# Reshaping a nanobody against a bacterial beta-barrel

The target was a bacterial protein with a THAP4-like heme-binding beta-barrel domain. The site spanned several strands, rich in aromatic side chains, and their neighboring loops.

Target sequence: MKDFEEALTSQGKHPSIPEEDNWFGPLVGTWDMEWIDGHGTEQERHVPGEWIFSWVLEGTAIQDIFICPSRQARKTKTWPDAAYGTTIRIYHPGKRAWDIFYGTAGETVQLEAKKEDGQIVLTEITQKNMKWIFSDITDHTFHWKNIHTPDGKNWLVGGEAFATRRQ

Starting nanobody: EVQLVESGGGLVKPGGSLRLSCAASGFTFSRASMAWFRQAPGKEREFVSAIDYSGITLYVDSVKGRFTISRDNAKNSLYLQMNSLRAEDTAVYYCAAEVRLNLFSSFKRYWGQGTLVTVSS

Predicted complex (target, then binder):
Amino acid sequence: MKDFEEALTSQGKHPSIPEEDNWFGPLVGTWDMEWIDGHGTEQERHVPGEWIFSWVLEGTAIQDIFICPSRQARKTKTWPDAAYGTTIRIYHPGKRAWDIFYGTAGETVQLEAKKEDGQIVLTEITQKNMKWIFSDITDHTFHWKNIHTPDGKNWLVGGEAFATRRQ
Amino acid sequence: EVQLVESGGGLVKPGGSLRLSCAASGFTFSRASMAWFRQAPGKEREFVSAIDYSGITLYVDSVKGRFTISRDNAKNSLYLQMNSLRAEDTAVYYCAAEVRLNLFSSFKRYWGQGTLVTVSS
């Protein structure tokens, strides 16, 4: 276990990645988050979660682990749709962009990322009907949401996260 | 294990009304986004209307003001009230559910078998 972690992780961005392309570097670290979905309904929930990002593969990629409900909250509550998954974000020098691969038991998703209006927008690559959006990134907080479109025109929010960096 | 069963289709004269129903099972209905699509002979399946978990509704322009989508989470049921029906509304109508595998990730779309609506003199 210790050798795998040492081989996988790195302390920083690889020098070959230009600083202007370092879109996800500010996310590195451990975050506590509040997950919110069901907005404005009787089914609205606020769920504590955690999100952990690290440089991996000699600083050529960032990998995260998304856990919601958090490991602590799971001790007393379960949801049938609880999440425990990983995303690897691999820099592609030829594209000057990032290839995004999400996985969890039973599902994989591939997305491409673009920087738009101060946000990082990930679009699912096959149907292009779903986006994951990072916004308002500071040293201490960030916002994330998933949106989707049933008609190709109008975008509906599925859920969102308000993250605070863990001390 | 996801099942969607439509009912309420039939033959109706122009200007008439029909109410379609879709009974759902095998998933948490209250957290799913639901939709109606239709397919006329020789055409591709097209979006008609959607209602998300929060009650936000969408309609294709051709049915706005005539069709009303609704859901009853207690009965795991989706409805489409179709008023002022026209010949061009003739199609097989499909219930669709967008079911999330977990709260973070993408959805998977499931389809019903469809119910035929014929609008004819």

No experiments stand behind this account: structures and binding outcomes alike are predictions. Residues are numbered sequentially along each chain, not by an antibody scheme. Each candidate was built on and compared with the best design so far, called the reference.

## 1. Asp52Phe + Tyr53Leu + Leu103Thr + Phe104Tyr

Adding these replacements was predicted to weaken binding. In the binder's CDR3 loop, Leu103 had rested against target Trp35, Phe66, Cys68 and Ala83, while Phe104 sat among target Trp51, Phe66, Tyr102, Trp132 and Trp144. Threonine only grazed the target, and tyrosine kept just Phe66. Lost hydrophobic packing probably mattered, although Leu53 in CDR2 also gave up hydrogen bonds.

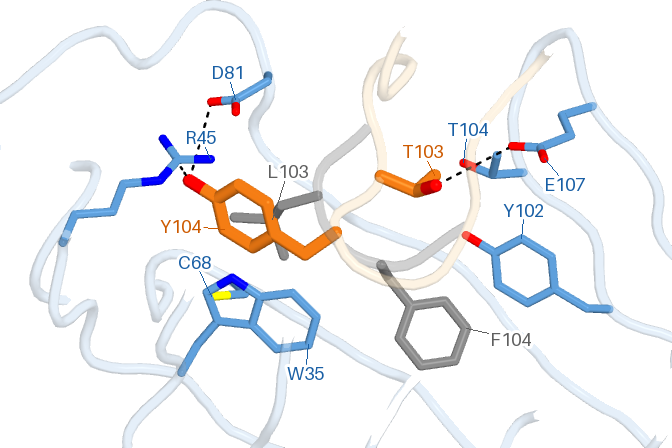
Phe104Tyr and Leu103Thr near target Trp35, Cys68 and Tyr102, with old side chains gray, new ones orange and target residues blue. Throughout, dashed lines are the polar contacts of just the one model drawn; a bond that most other predictions lack is treated as absent in the text.

## 2. Tyr53Leu + Leu58Gln + Leu103Glu + Arg109Ile

This combination, as modeled, appeared to impair binding severely. No reliable placement of the binder emerged, so contacts could not explain the drop. One possibility is the cost of burying a charged glutamate in the greasy spot that binder Leu103 had filled.

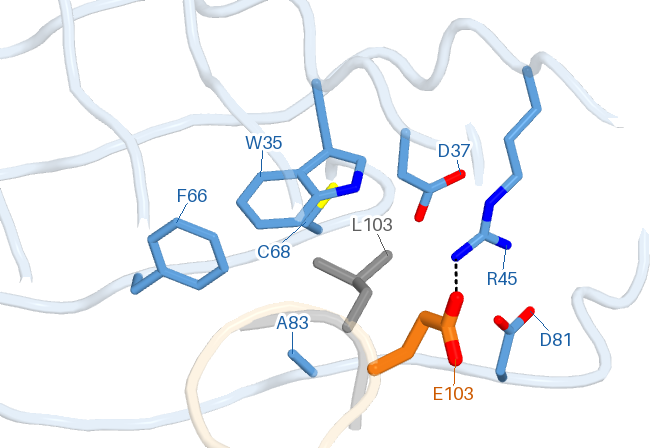
Leu103Glu with target Trp35, Phe66, Cys68 and Asp81.

## 3. Ser30Asn + Arg100Asp

In this mutant, predicted binding was preserved. Binder Asn30 leaned more firmly on target Gln43, while Asp100 lost arginine's hydrogen bond to the target's Gly158 backbone and found no lasting partner. A new salt bridge from binder Arg31 to target Asp81 may have compensated.

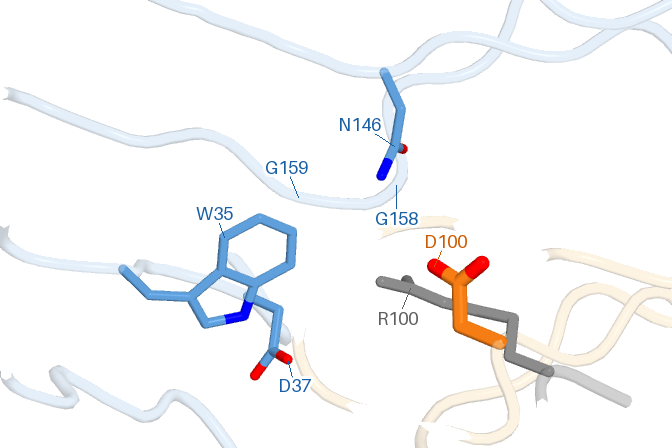
Arg100Asp near target Trp35, Asp37 and Gly158.

## 4. Glu98Leu + Asn102Glu

With this pair in place, the nanobody was expected to bind about the same. Binder position 98 exchanged a hydrogen bond to target His148 for packing against Pro150. Binder Glu102 added a hydrogen bond to target Thr104, but Tyr53 lost its bond to target Gly158. Gains and losses seemed to cancel.

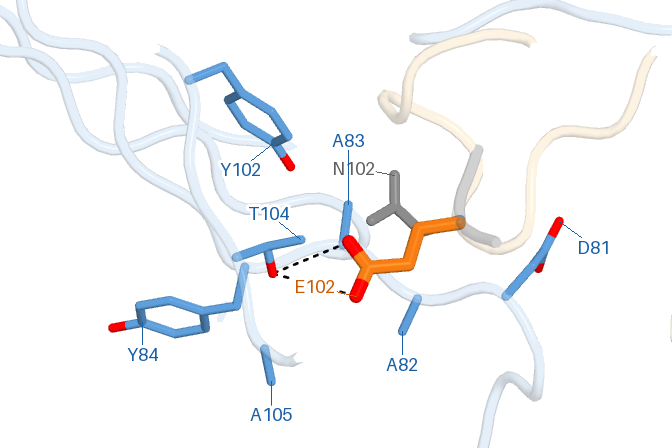
Asn102Glu beside target Ala82, Ala83 and Thr104.

## 5. Ser30Gly + Tyr53Trp

These replacements left computed affinity essentially as it was. Binder Tyr53 had hydrogen-bonded to the target backbone at Val157 and Gly158, whereas tryptophan lay against target Asp37, Gly38 and Gly158, its broader ring perhaps making up the difference. Binder position 30 only brushed target Gln43 either way.

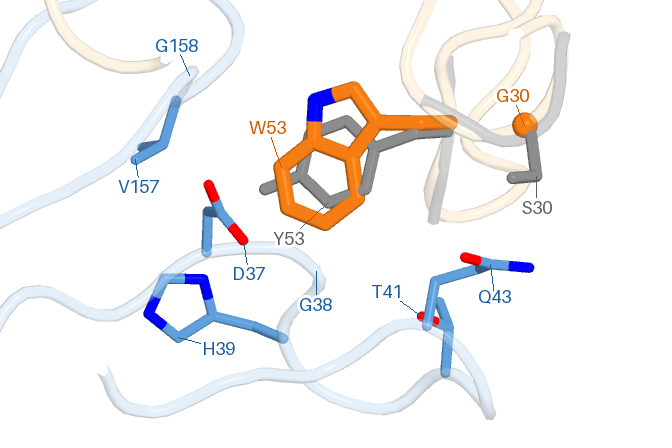
Tyr53Trp and Ser30Gly with target Asp37, Gly38, Gln43 and Gly158.

## 6. Tyr53Asn + Glu98Asp + Leu103Pro + Phe104His

Here the replacements kept predicted binding steady. Binder Pro103 retained leucine's packing partners and made backbone hydrogen bonds to target Trp35 and Asn146, while His104 kept phenylalanine's aromatic neighbors. That cluster evidently could house a more polar side chain. Binder Asn53 bonded to target Asp37, but the shorter Asp98 hardly reached target His148.

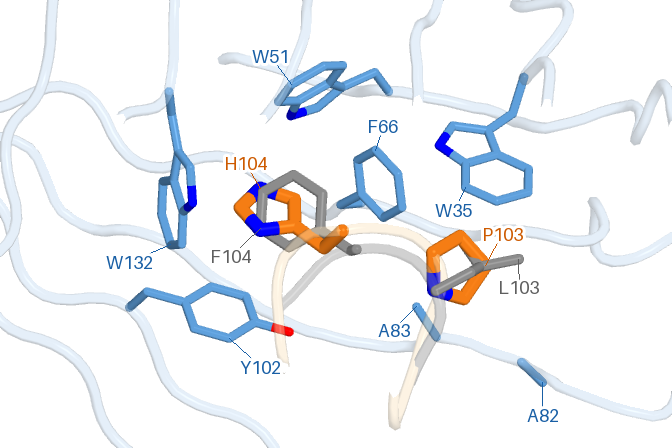
Leu103Pro and Phe104His among target Trp35, Trp51, Phe66 and Trp132.

## 7. Glu98Leu + Leu103Pro

Adding this pair was expected to make binding weaker. Binder Pro103 still met target Trp35, Phe66 and Cys68 but lost Ala83 and the backbone bond to Asp81. Binder Leu98 could not keep the hydrogen bond to target His148, and Tyr53 lost its bonds to the target backbone. Both replacements had appeared in neutral candidates, so their effects seemed to depend on context.

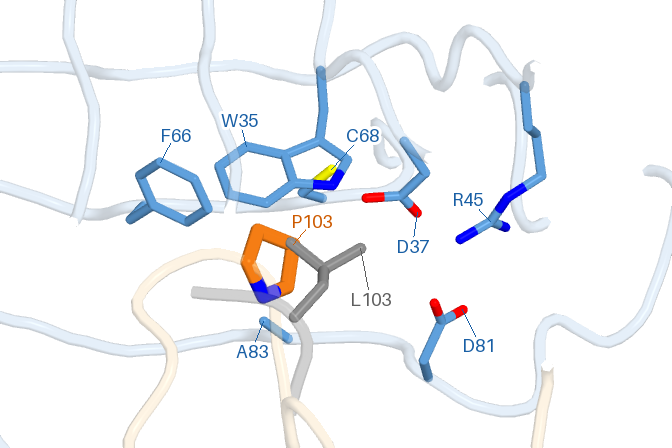
Leu103Pro near target Trp35, Phe66, Cys68 and Asp81.

## 8. Glu98Ser + Leu103Asp

The modeled pair appeared to impair binding. Binder Asp103 abandoned leucine's hydrophobic patch and hydrogen-bonded to target Tyr102, while its neighbor Phe104 lost target Trp51, Tyr102 and Trp132. The charge plausibly unsettled the loop tip, though Ser98 also forfeited the bond to target His148.

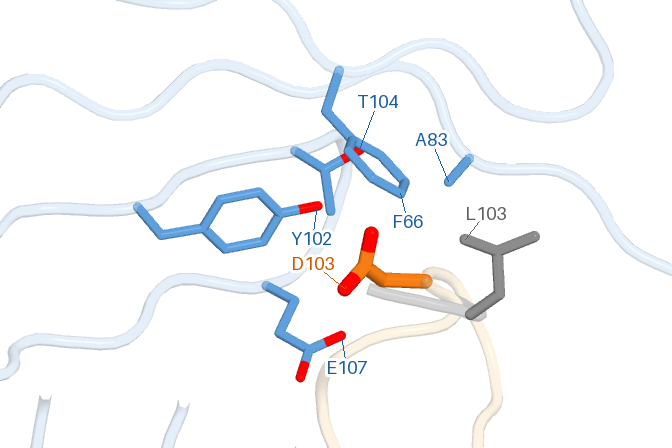
Leu103Asp, with the old binder laid onto the new pose, near target Phe66, Ala83 and Tyr102.

## 9. Ser33Lys + Asp52Ile

In this mutant, computed binding diminished. Binder Ile52 touched target Leu156 as aspartate had. Binder Lys33 pressed against target His148, which lost its hydrogen bond to binder Glu98, suggesting that the long, charged lysine disturbed that pairing.

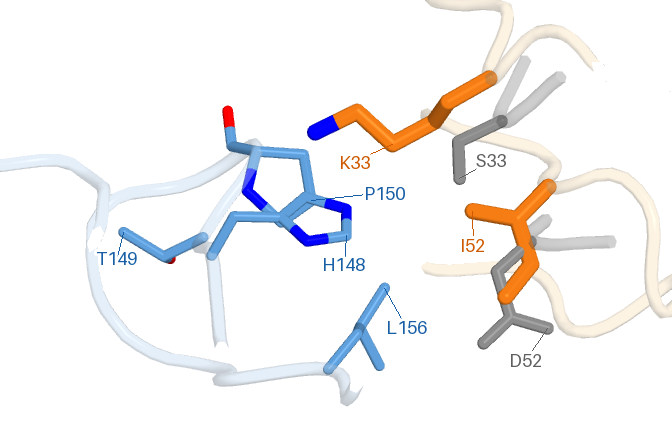
Ser33Lys and Asp52Ile with target His148, Pro150 and Leu156.

## 10. Arg31Trp + Ser33Leu + Arg100Phe + Asn102Lys

With these in place, the nanobody was predicted to bind much as before. Binder Trp31 gave up the salt bridge to target Asp37, and Phe100 rested on target Gly158 without arginine's hydrogen bond. Binder Lys102 made only glancing contact. New packing by Leu33 on target His148 and Pro150 may have offset those losses.

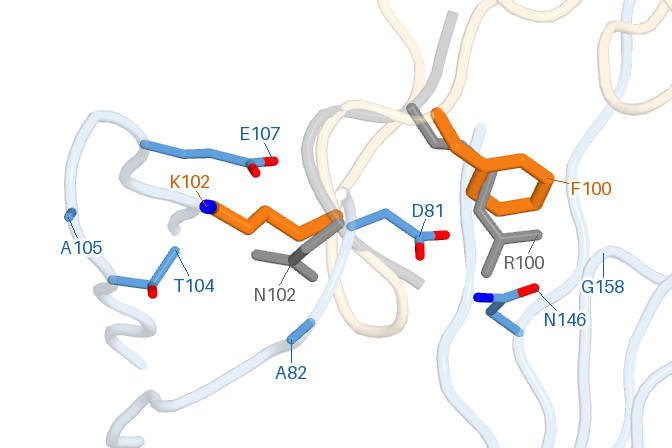
Asn102Lys and Arg100Phe near target Asp81, Thr104 and Gly158.

## 11. Asn102His + Phe107Trp

This pair left predicted affinity about where it stood, and the starting design remained the reference. Binder His102 kept the contact with target Ala83. Binder Trp107 reached beyond target His148 to Met130 and Gly158, but the wider contact brought no clear benefit.

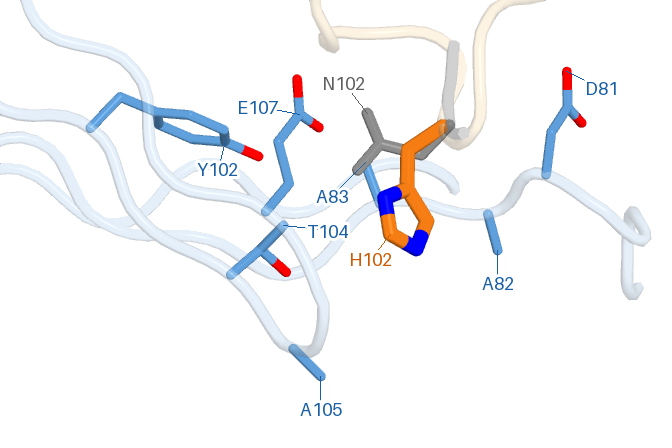
Asn102His beside target Ala82, Ala83 and Thr104.

## 12. Ser105Gly + Phe107Trp

Here the replacements raised predicted binding, and both entered the reference. Binder Trp107 again covered target Met130, His148 and Gly158, and this time also hydrogen-bonded to Asn146, which a phenylalanine side chain cannot do. Binder Gly105 surrendered serine's bond to target Glu107. Glycine's flexibility may have let the indole settle, but neither replacement was tested alone.

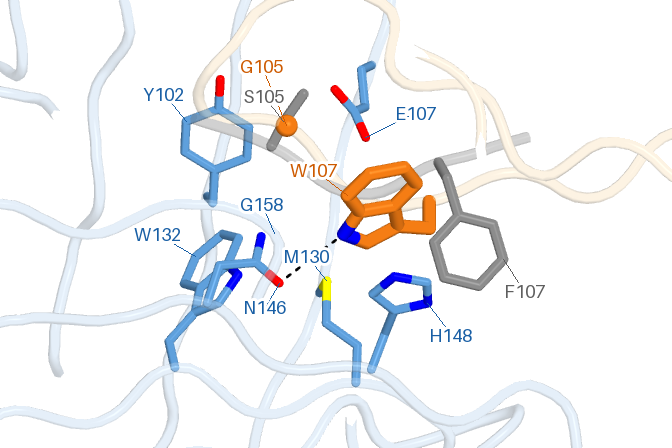
Phe107Trp and Ser105Gly with target Glu107, Met130, Asn146 and His148.

## 13. Ser54Gly + Ile56Tyr

Adding these to the new reference was predicted to make little difference, and they were not kept. Binder Tyr56 gained packing on target Leu156, while Gly54, lacking a side chain, largely lost target Thr41. It looked like an even trade.

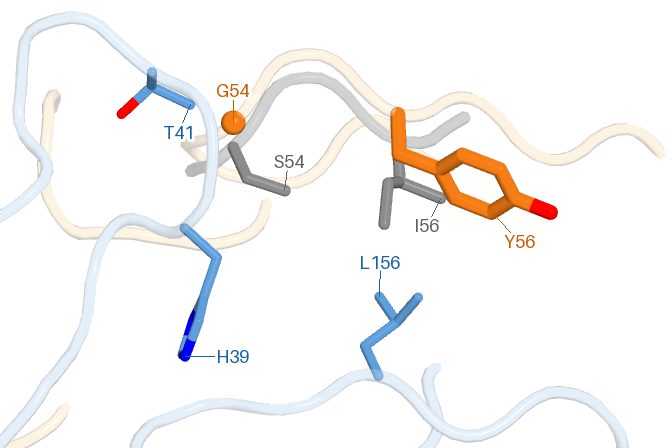
Ser54Gly and Ile56Tyr near target His39, Thr41 and Leu156.

## 14. Ser54Asn + Glu98Leu + Leu103Pro + Phe104Gln

As modeled, this set appeared to enhance binding, and all of it was carried forward. Binder Gln104 kept the aromatic neighbors except target Trp51, and its backbone hydrogen-bonded to target Trp132 and Asn146. Binder Pro103 bonded through its backbone to target Trp35 and lay along the Asp81–Ala83 loop.

Binder Leu98 traded a hydrogen bond for packing on target His148 and Pro150, while Ser33 picked up a bond to that histidine. Binder Asn54 stayed against target Thr41. Since Glu98Leu + Leu103Pro had fared worse in candidate 7, the surrounding changes probably helped the loop fit as a whole.

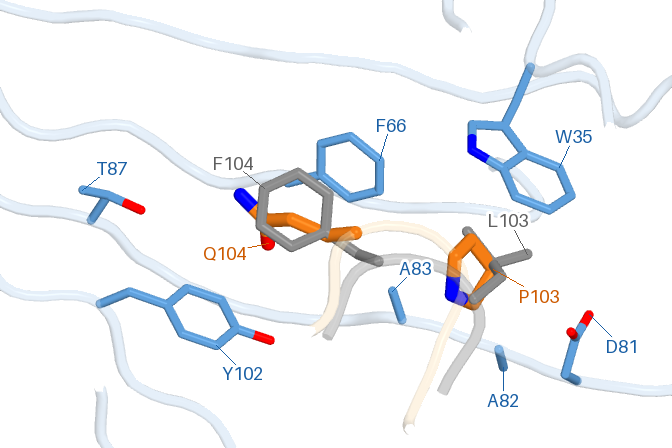
Phe104Gln and Leu103Pro among target Trp35, Phe66, Ala83 and Tyr102.

## 15. Ser33Thr + Tyr53Asn

In this mutant, predicted binding was enhanced, making it the reference. Binder Thr33 kept serine's hydrogen bond and packing with target His148. The smaller Asn53 held the bond to the target's Gly158 backbone but released Asp37. Binder Ser30 and Arg31 gained contact with target Gln43, while Pro103 lost its bond to target Trp35 and its packing on Cys68. These mixed changes did not clearly explain the gain.

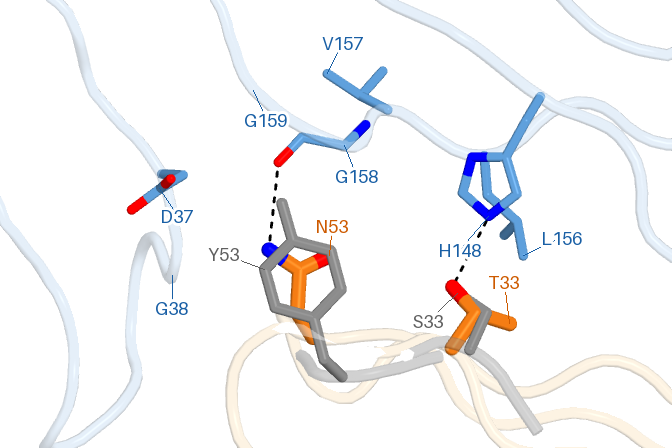
Tyr53Asn and Ser33Thr with target Asp37, His148 and Gly158.

## The resulting design

Candidate 15 was the best overall, predicted to bind far better than the start. It carried Ser33Thr + Tyr53Asn + Ser54Asn + Glu98Leu + Leu103Pro + Phe104Gln + Ser105Gly + Phe107Trp.

Final sequence: EVQLVESGGGLVKPGGSLRLSCAASGFTFSRATMAWFRQAPGKEREFVSAIDNNGITLYVDSVKGRFTISRDNAKNSLYLQMNSLRAEDTAVYYCAALVRLNPQGSWKRYWGQGTLVTVSS

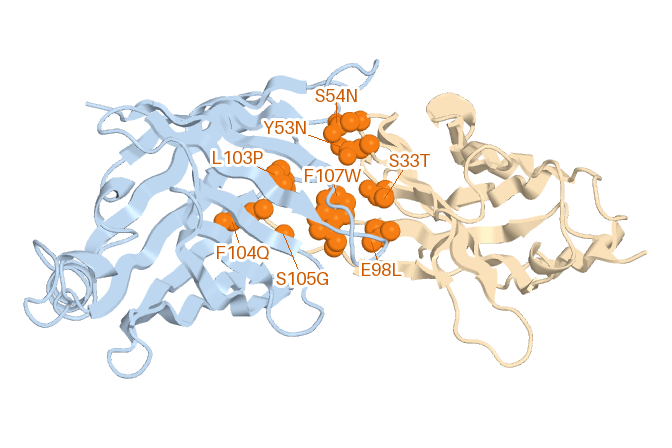
The final complex, with the target pale blue, the binder pale orange and side chains that differ from the start as orange spheres.

## What this target wants

The predictions favored a CDR3 seated among the barrel's aromatic residues and secured by hydrogen bonds around target Asn146. Binder position 103 suited nonpolar leucine or, with suitable neighbors, proline. Position 104 accepted phenylalanine, histidine or glutamine, so fit seemed to matter more than aromaticity. Binder Trp107 was favored together with Gly105, while Ser106 held target Glu107.

Around that core, the favored binder placed a small hydroxyl side chain at 33 against target His148, Leu98 against target Pro150, and asparagines at 53 and 54 along the target backbone. Its Arg31 and Arg100 paired with target Asp37, though neither seemed indispensable, and its Phe47, Ala50 and Leu58 covered the target's Pro150 loop.

The predictions disfavored combinations containing acidic residues or threonine at binder position 103, tyrosine at 104, or lysine at 33. Every replacement came with others, so these preferences are best applied as combinations.